Student: The target is a type II toxin-antitoxin system PemK/MazF family toxin from Alphaproteobacteria. The site combines proline-rich loops, aromatic rings and a helix bearing serines and a glutamate. How does a binder cover the oily parts while satisfying the polar groups among them?

Tutor: We can explore that with a 90-residue minibinder. All structures and binding effects here are computed, not measured.

Student: The target sequence is: MVAAQDQFPDAGDLYWLDFGEASGHEQSGRRPALVVSPRSYNSSSSFVVVCPVTRQSKPWPYKVPLVASSEISGFVLVDQVRSVDRRLRLRRFGGRASDDSLSEVRSVLASILGIPVAP

The starting binder is: DEDEKEYKQTKKAREILEKQLEENIKRVEKGEPPTAPPEPETDNPNVKFIIEVLKNYKGNFENLKTLYKLFLRFLDEKIKELEEKRKKKQ

Predicted structure:
């Protein structure tokens, strides 16, 4: 029997993460983040790739508004993408981003990383 | 003043990007490569950053279009912010 809690994070999932101590200009403490790596990677790795979410509305070129079916709201900081230890950092599931929000974040990531996207 | 200068520079940048995106969509539809946005005369760091990114971008047009739309949204949000500052000073 497999309990629901045994499922691994998937792209589009929102989690409350523990970022630990502040590191320069990065977000610190417990903050929401959007999972951008797919379950196929997340299930076979100690790591998960995430983008932090902020409630700060100050304009920034790489911010994407978050639309989600959850209490988590704000903006995805796409240029602050990072790999985090899944077991150490992911604390609590926080819902899912809309497909449109995830798609835009992934498109911006591809542009940042120079990964060509087909029409 | 600095806020007024930034406002004018930001609005000009928005105009430049909007027109260049429209032109590039038409060019690519005709099988022509996209061209760089005109460089405004500005010392605004956000505008300089955005123009430099778009000018030097080497990815395909879908990736470039994503950056144009993203930066246009940023410029719109910045214009709103600066308009609110102008109201409060009056």
């Amino acid at each position: 029997m497999v309990a629901a809690q045994d499922q691994f994070p998937d792209a589009g999932d929102l989690y409350w993460l523990d970022f630990g101590e502040a590191s320069g200009h990065e977000q610190s403490g417990r903050r929401p983040a959007l999972v951008v790596s797919p379950r196929s990677y997340n299930s076979s790795s100690s790591f998960v790739v995430v983008c932090p979410v902020t409630r700060q509305s100050k304009p920034w070129p790489y911010k994407v508004p978050l639309v989600a079916s959850s209490e988590i709201s704000g903006f995805v900081l796409v240029d602050q993408v990072r790999s985090v230890d899944r077991r150490l950092r992911l604390r609590r599931f926080g819902g899912r981003a809309s497909d449109d929000s995830l798609s835009e974040v992934r498109s911006v990531l591809a542009s940042i990383l120079g990964i060509p996207v087909a029409p | 003043d600095e806020d007024e200068k930034e406002y004018k520079q930001t609005k000009k940048a928005r105009e430049i990007l909007e027109k260049q995106l429209e032109e590039n969509i038409k060019r690519v539809e005709k099988g022509e490569p996209p061209t760089a946005p005109p460089e405004p005369e500005t010392d605004n760091p956000n505008v300089k950053f955005i123009i430099e990114v778009l000018k030097n971008y080497k990815g395909n047009f879908e990736n470039l279009k994503t950056l144009y739309k993203l930066f246009l949204r940023f410029l719109d949000e910045k214009i709103k912010e600066l308009e609110e500052k102008r109201k409060k000073k009056q």

In p.Leu70Phe, the change falls on the binder's third helix, where Leu70 rests against target Pro61, Tyr62 and Val108. With that as the only difference, would predicted binding stay the same?

Tutor: No, it would drop sharply, and no reliable bound arrangement emerges. Phenylalanine is also hydrophobic, but its broad, rigid ring probably fits this space poorly.

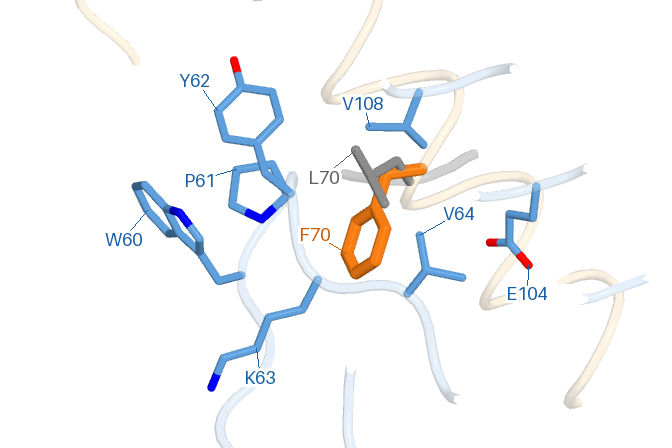
Binder p.Leu70Phe near target Pro61, Tyr62 and Val108, with the old side chain gray, the new one orange and target residues blue. The close-ups each come from a single predicted structure, whose polar contacts are dashed; the text counts only contacts that most of the models share.

Student: Is p.Leu70Ser, replacing that same leucine, predicted to be neutral?

Tutor: No, it is strongly detrimental, again leaving the binder's placement uncertain. Small, polar serine would leave the hydrophobic patch uncovered. Together, these variants suggest that both size and oiliness matter here.

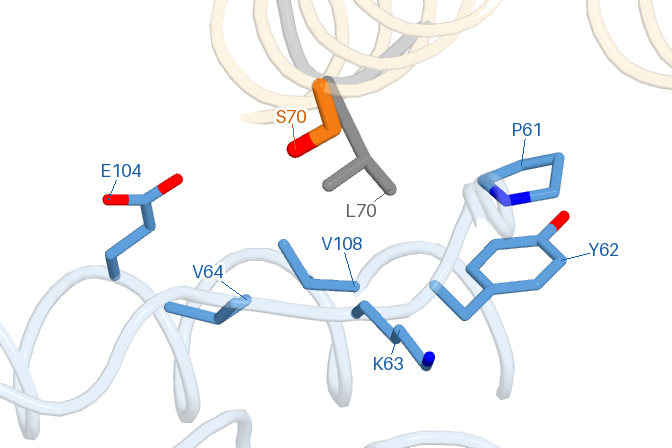
Binder p.Leu70Ser beside target Pro61, Tyr62 and Val108.

Student: One turn earlier, binder Thr66 touches target Ser107 and Val108. How would you classify predicted binding with p.Thr66Leu: increased, decreased or unchanged?

Tutor: Greatly decreased, with no dependable model of the complex. Threonine branches at its first side-chain carbon and leucine one carbon farther out, which may put bulk where the target helix leaves no room.

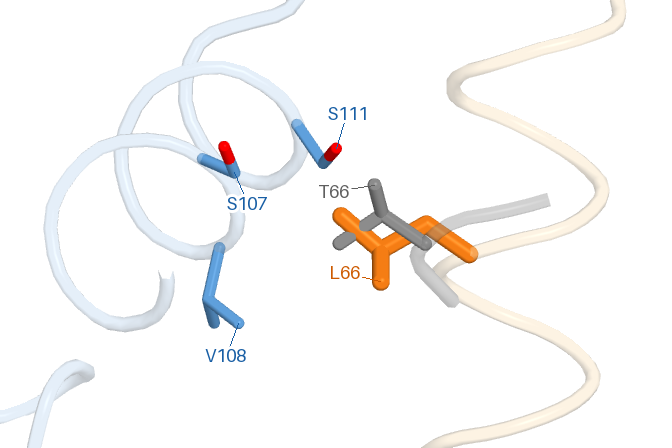
Binder p.Thr66Leu with target Ser107, Val108 and Ser111.

Student: Binder Asn63, early in the third helix, touches target Ser111 and Val117. Its backbone hydrogen-bonds to Ser111, and it also bonds to the backbone of Ile115 and Val117. Is p.Asn63Ile a stronger or weaker binder in the prediction?

Tutor: Much weaker, and it finds no convincing position on the target. Isoleucine's side chain cannot hydrogen-bond, so it would probably cover the target's backbone groups without satisfying them.

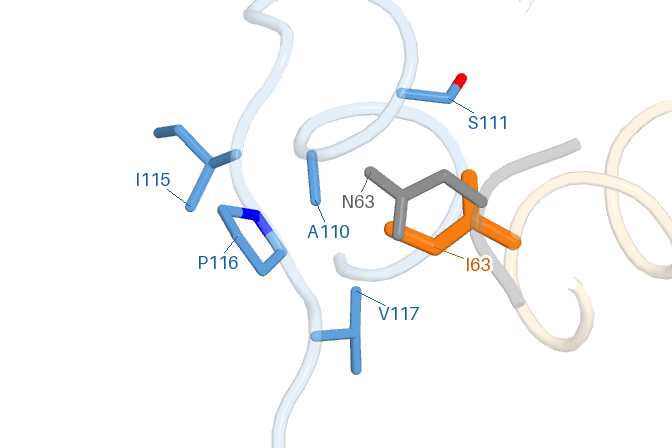
Binder p.Asn63Ile near target Ser111, Ile115 and Val117.

Student: Next door, binder Glu62 lies against target Pro119. Would p.Glu62Phe alone leave computed binding the same?

Tutor: Yes, about the same. The ring also meets Pro119, while binder Asn60 loses touch with target Pro116. The charge seems dispensable at this edge of the site. The starting design remains the best design so far.

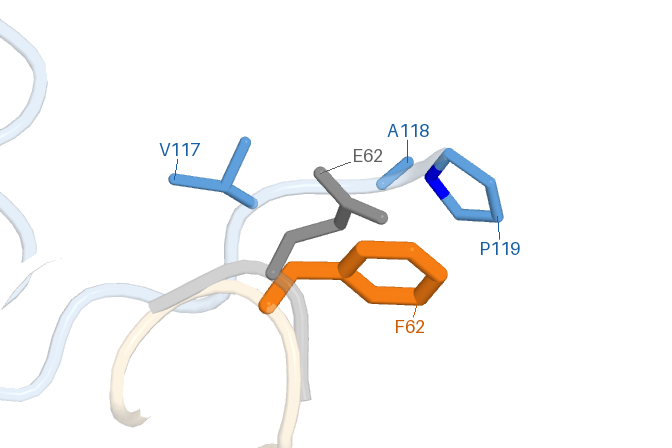
Binder p.Glu62Phe beside target Val117, Ala118 and Pro119.

Student: Binder Tyr57, in the loop before the third helix, leans on target Ser111 and hydrogen-bonds to its backbone. Is p.Tyr57Pro expected to be neutral?

Tutor: No, it is predicted to be beneficial, and this becomes the best design so far. Pro57 makes no lasting target contact. Binder Asn63, however, gains another hydrogen bond to Ser111 while giving up its contact and bond with Val117. Proline restricts the backbone, so it may steady the loop, or removing the tyrosine may let Asn63 settle differently.

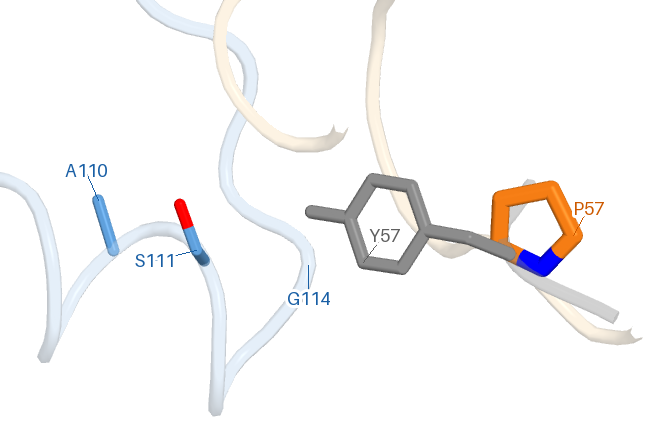
Binder p.Tyr57Pro near target Ala110, Ser111 and Gly114.

Student: With Pro57 carried forward, binder Asn63 sits against target Ser111 and bonds to it and to the Ile115 backbone. Does p.Asn63Leu increase, decrease or preserve predicted binding?

Tutor: It decreases it greatly, leaving no trustworthy bound structure. Leucine resembles asparagine in shape but lacks the amide, which suggests that filling the space is not enough.

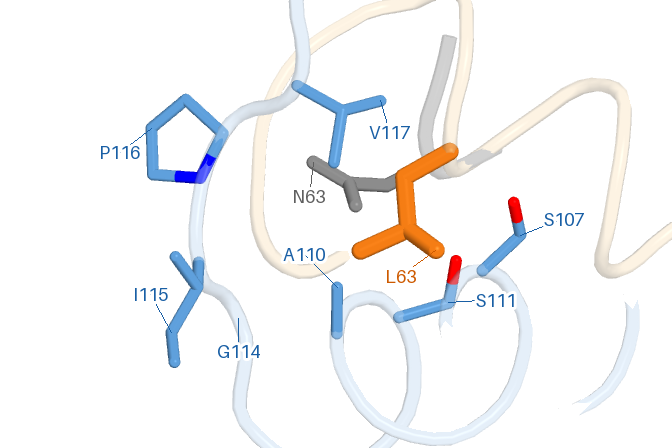
Binder p.Asn63Leu, overlaid on the earlier design's pose, near target Ser111, Ile115 and Val117.

Student: Binder Pro38 is in a loop and has no regular contact with the target. Is p.Pro38Glu predicted to bind more strongly or more weakly than the best design so far?

Tutor: Neither, it is about on par and is not kept. Glu38 also stays clear of the target. In the binder's second helix, Asn46 and Ile50 take over from Phe49 against target Pro61, an exchange that apparently matters little.

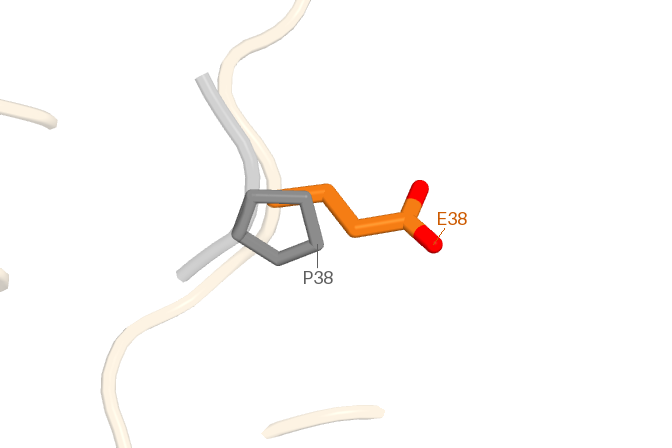
Binder p.Pro38Glu, with no target residue close enough to be drawn.

Student: Back at binder Asn63, with its bonds to target Ser111 and Ile115, would modelled binding stay the same with p.Asn63Trp?

Tutor: No, it would fall steeply, and the docking becomes unreliable. Tryptophan can donate a hydrogen bond, but its double ring is probably too bulky to take the amide's place.

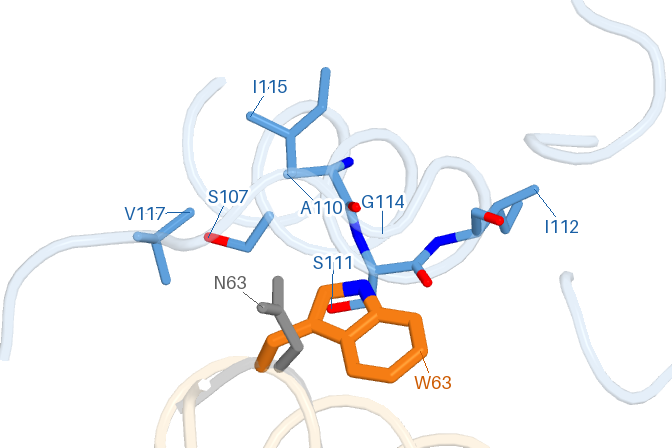
Binder p.Asn63Trp, overlaid on the earlier design's pose, near target Ser111, Gly114 and Ile115.

Student: In the loop just before that helix, binder Asn60 touches target Pro116 and hydrogen-bonds to the Val117 backbone. Is p.Asn60Leu neutral in the prediction?

Tutor: No, it is very detrimental, with no well-defined complex. Leucine could cover the proline, but its side chain offers the backbone no partner. An asparagine here may also cap the binder's own helix.

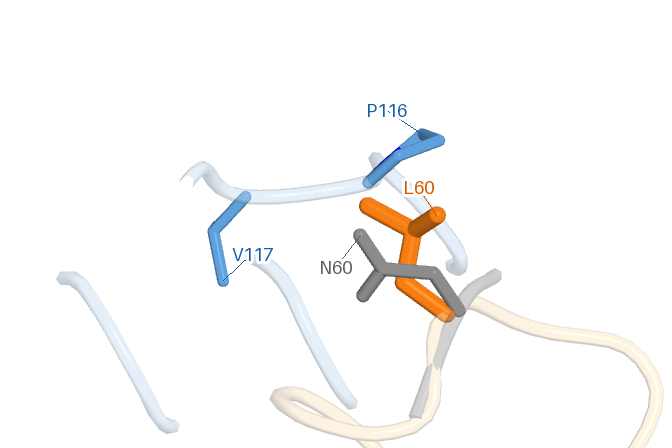
Binder p.Asn60Leu, overlaid on the earlier design's pose, beside target Pro116 and Val117.

Student: And p.Asn63Ser, at the binder residue bridging target Ser111 and Ile115: is expected binding increased, decreased or unchanged?

Tutor: Decreased, though less severely than with the hydrophobic replacements. Ser63 keeps the hydrogen bonds to Ser111 and touches Val117, but the bond to Ile115 is gone. Serine seems too short to span both partners.

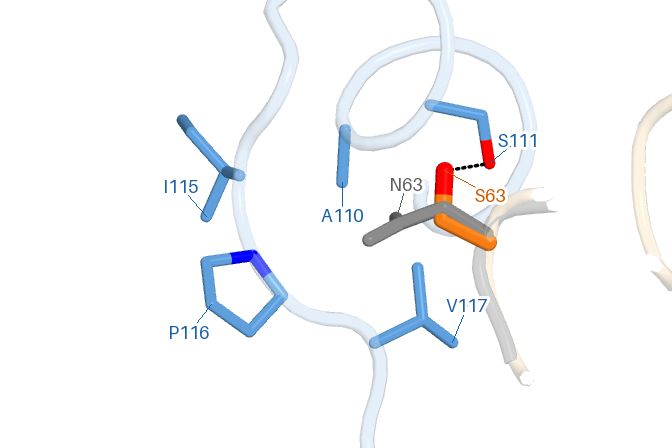
Binder p.Asn63Ser with target Ser111, Ile115 and Val117.

Student: Farther along the third helix, binder Arg73 lies against target Pro65 and forms a salt bridge with Glu104. Is p.Arg73Met modelled as stronger or weaker?

Tutor: Far weaker, and where it would sit is unclear. Methionine offers a long, flexible chain but no positive charge, so losing the salt bridge is the likely cause.

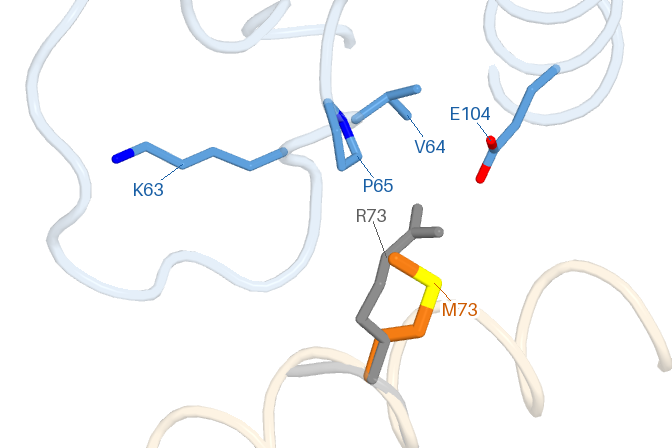
Binder p.Arg73Met, overlaid on the earlier design's pose, near target Pro65 and Glu104.

Student: Binder Thr66 still touches target Ser107 and Val108. If p.Thr66Ile were the only difference from the best design so far, would predicted binding remain the same?

Tutor: No, it would increase, so Ile66 joins Pro57 in the best design so far. It keeps both contacts and reaches Val117. Binder Asn46 now meets target Trp60 and Pro61, Ile50 replaces Phe49 against Pro61, and the backbone of Asn63 loses its bond to Ser111. Unlike leucine, isoleucine retains threonine's early branch, so it probably adds hydrophobic surface in a shape that fits. Leucine was tried before Pro57 was present, though, so the comparison is imperfect.

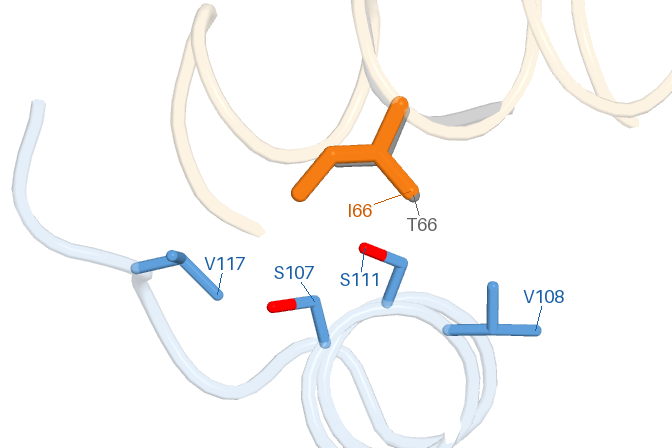
Binder p.Thr66Ile among target Ser107, Val108, Ser111 and Val117.

Student: Binder Phe74, also on the third helix, covers target Pro59, Trp60 and Pro61. Is p.Phe74Tyr a neutral change for computed binding?

Tutor: Yes, neutral, and Phe74 stays. Tyrosine covers the same residues. Aromatic faces stack well against proline rings, and the added hydroxyl appears neither to help nor to interfere.

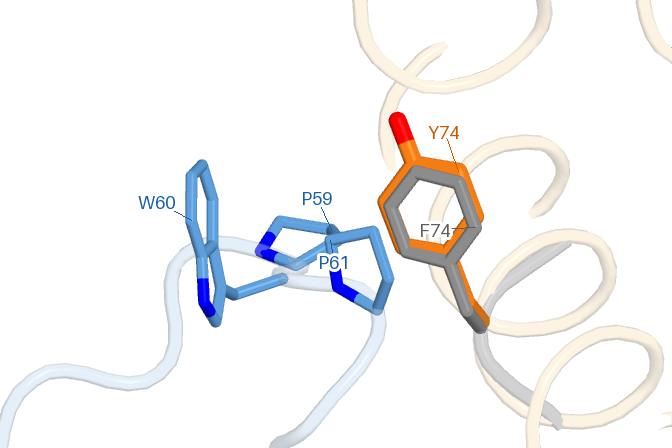
Binder p.Phe74Tyr beside target Pro59, Trp60 and Pro61.

Student: How would you classify the predicted effect of p.Phe74Trp, at the same spot on that target loop?

Tutor: Binding is greatly decreased. Trp74 still touches Pro59, Trp60 and Pro61, but binder Asn46 loses Pro61 and binder Lys78 loses Pro59. The larger ring may displace its neighbours, although these losses alone hardly explain so large a drop.

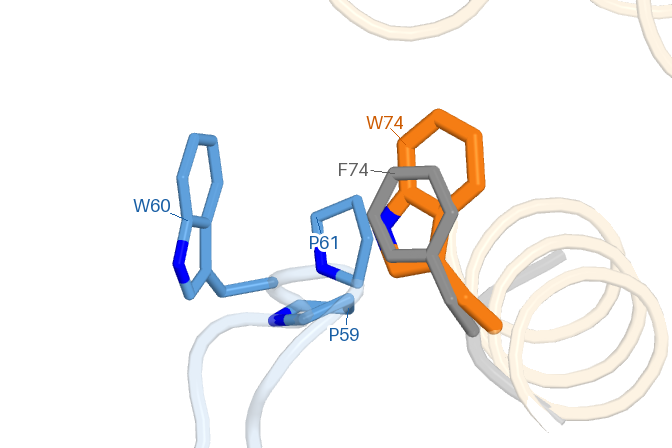
Binder p.Phe74Trp beside target Pro59, Trp60 and Pro61.

Student: One turn on, binder Lys78 rests against target Pro59. Is p.Lys78Leu expected to be a stronger or weaker binder?

Tutor: Stronger in the prediction, and it is carried forward as the best design so far. Leu78 only grazes Pro59, so contacts don't explain the gain. Leucine might stabilize the binder's helix, or removing a positive charge near target Lys58 might help, but both are guesses.

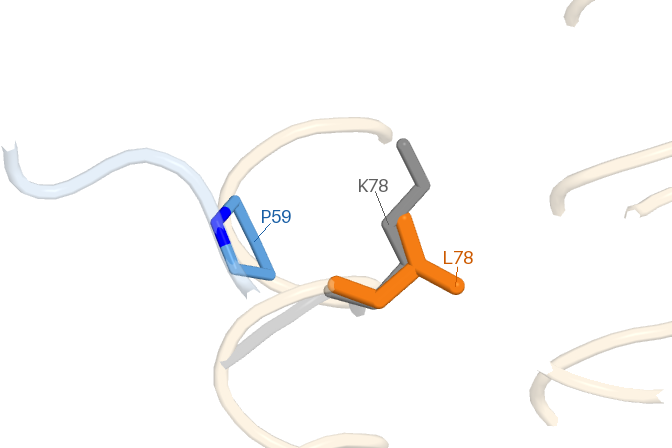
Binder p.Lys78Leu near target Pro59.

Student: Binder Asn63 still touches target Ser111 and hydrogen-bonds to it and to the Ile115 backbone. Would p.Asn63Gln leave predicted binding the same?

Tutor: No, it would decrease greatly. Gln63 keeps the Ile115 bond but leaves Ser111, touching Pro116 and Val117 instead. Binder Asn60 loses its contact with Pro116, and Glu62 loses one with Val117. The extra carbon probably carries the amide too far, so reach appears to matter along with polarity.

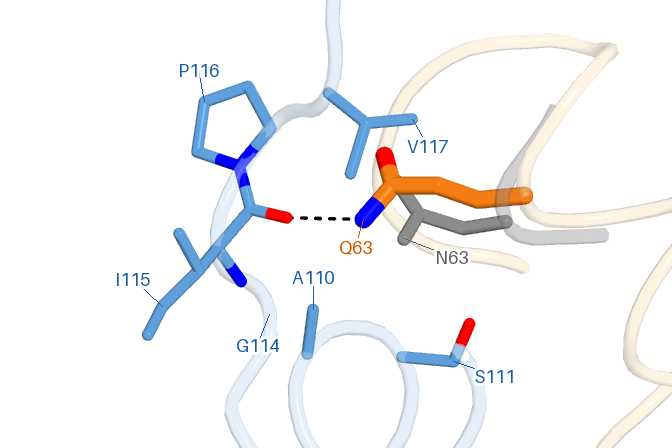
Binder p.Asn63Gln with target Ser111, Ile115, Pro116 and Val117.

Student: On the binder's second helix, Phe49 now touches only target Tyr62. Is p.Phe49Ile predicted to be neutral?

Tutor: Yes, roughly neutral, and it is not kept. Ile49 has no persistent target contact, which suggests that the ring's meeting with Tyr62 contributes little.

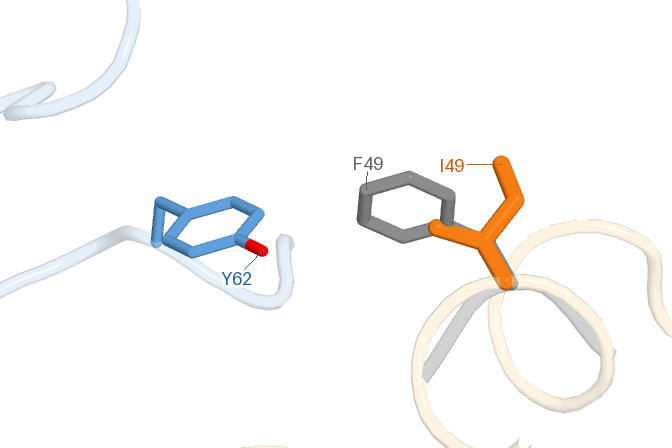
Binder p.Phe49Ile near target Tyr62.

Student: Binder Glu62 now lies against target Val117 and Pro119. With p.Glu62Met, is modelled binding increased, decreased or unchanged?

Tutor: Essentially unchanged, so Glu62 stays. Methionine touches the same residues. As with phenylalanine, a more hydrophobic side chain brings no clear gain, perhaps because this edge remains exposed to water.

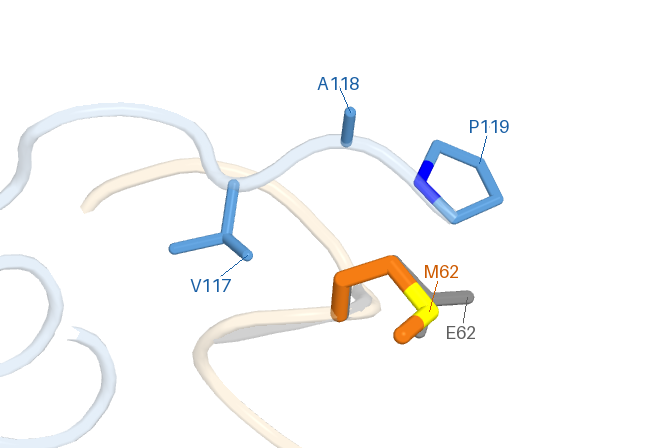
Binder p.Glu62Met beside target Val117, Ala118 and Pro119.

Student: Which design is best overall?

Tutor: The one carrying p.Tyr57Pro + p.Thr66Ile + p.Lys78Leu. It is predicted to bind far better than the start, with a confidently modelled interface. Its sequence is: DEDEKEYKQTKKAREILEKQLEENIKRVEKGEPPTAPPEPETDNPNVKFIIEVLKNPKGNFENLKILYKLFLRFLDELIKELEEKRKKKQ

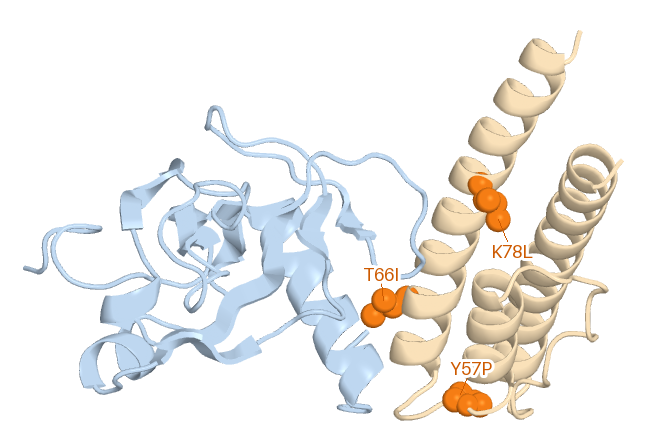
The whole final complex, with the target pale blue, the binder pale orange and side chains that differ from the start as orange spheres.

Student: So what does this target want from a binder?

Tutor: The predictions favor a helix that combines closely fitted hydrophobic side chains with well-placed polar ones. On the binder, they favor leucine at 70 against target Pro61, Tyr62 and Val108, isoleucine at 66 against Ser107, Val108 and Val117, and phenylalanine or tyrosine at 74 over Pro59, Trp60 and Pro61. Binder Leu67 and Phe71 also line this face, but their importance is untested.

For the polar contacts, they favor binder Asn63 spanning target Ser111 and the Ile115 backbone, Asn60 bonding to the Val117 backbone, and Arg73 pairing with Glu104. Proline at binder position 57 and leucine at 78 help with little or no direct contact, while 38, 49 and 62 tolerate the changes tried.

The predictions argue against trading those polar side chains for oily ones, shortening or lengthening Asn63, or putting leucine at 66, phenylalanine or serine at 70, or tryptophan at 74.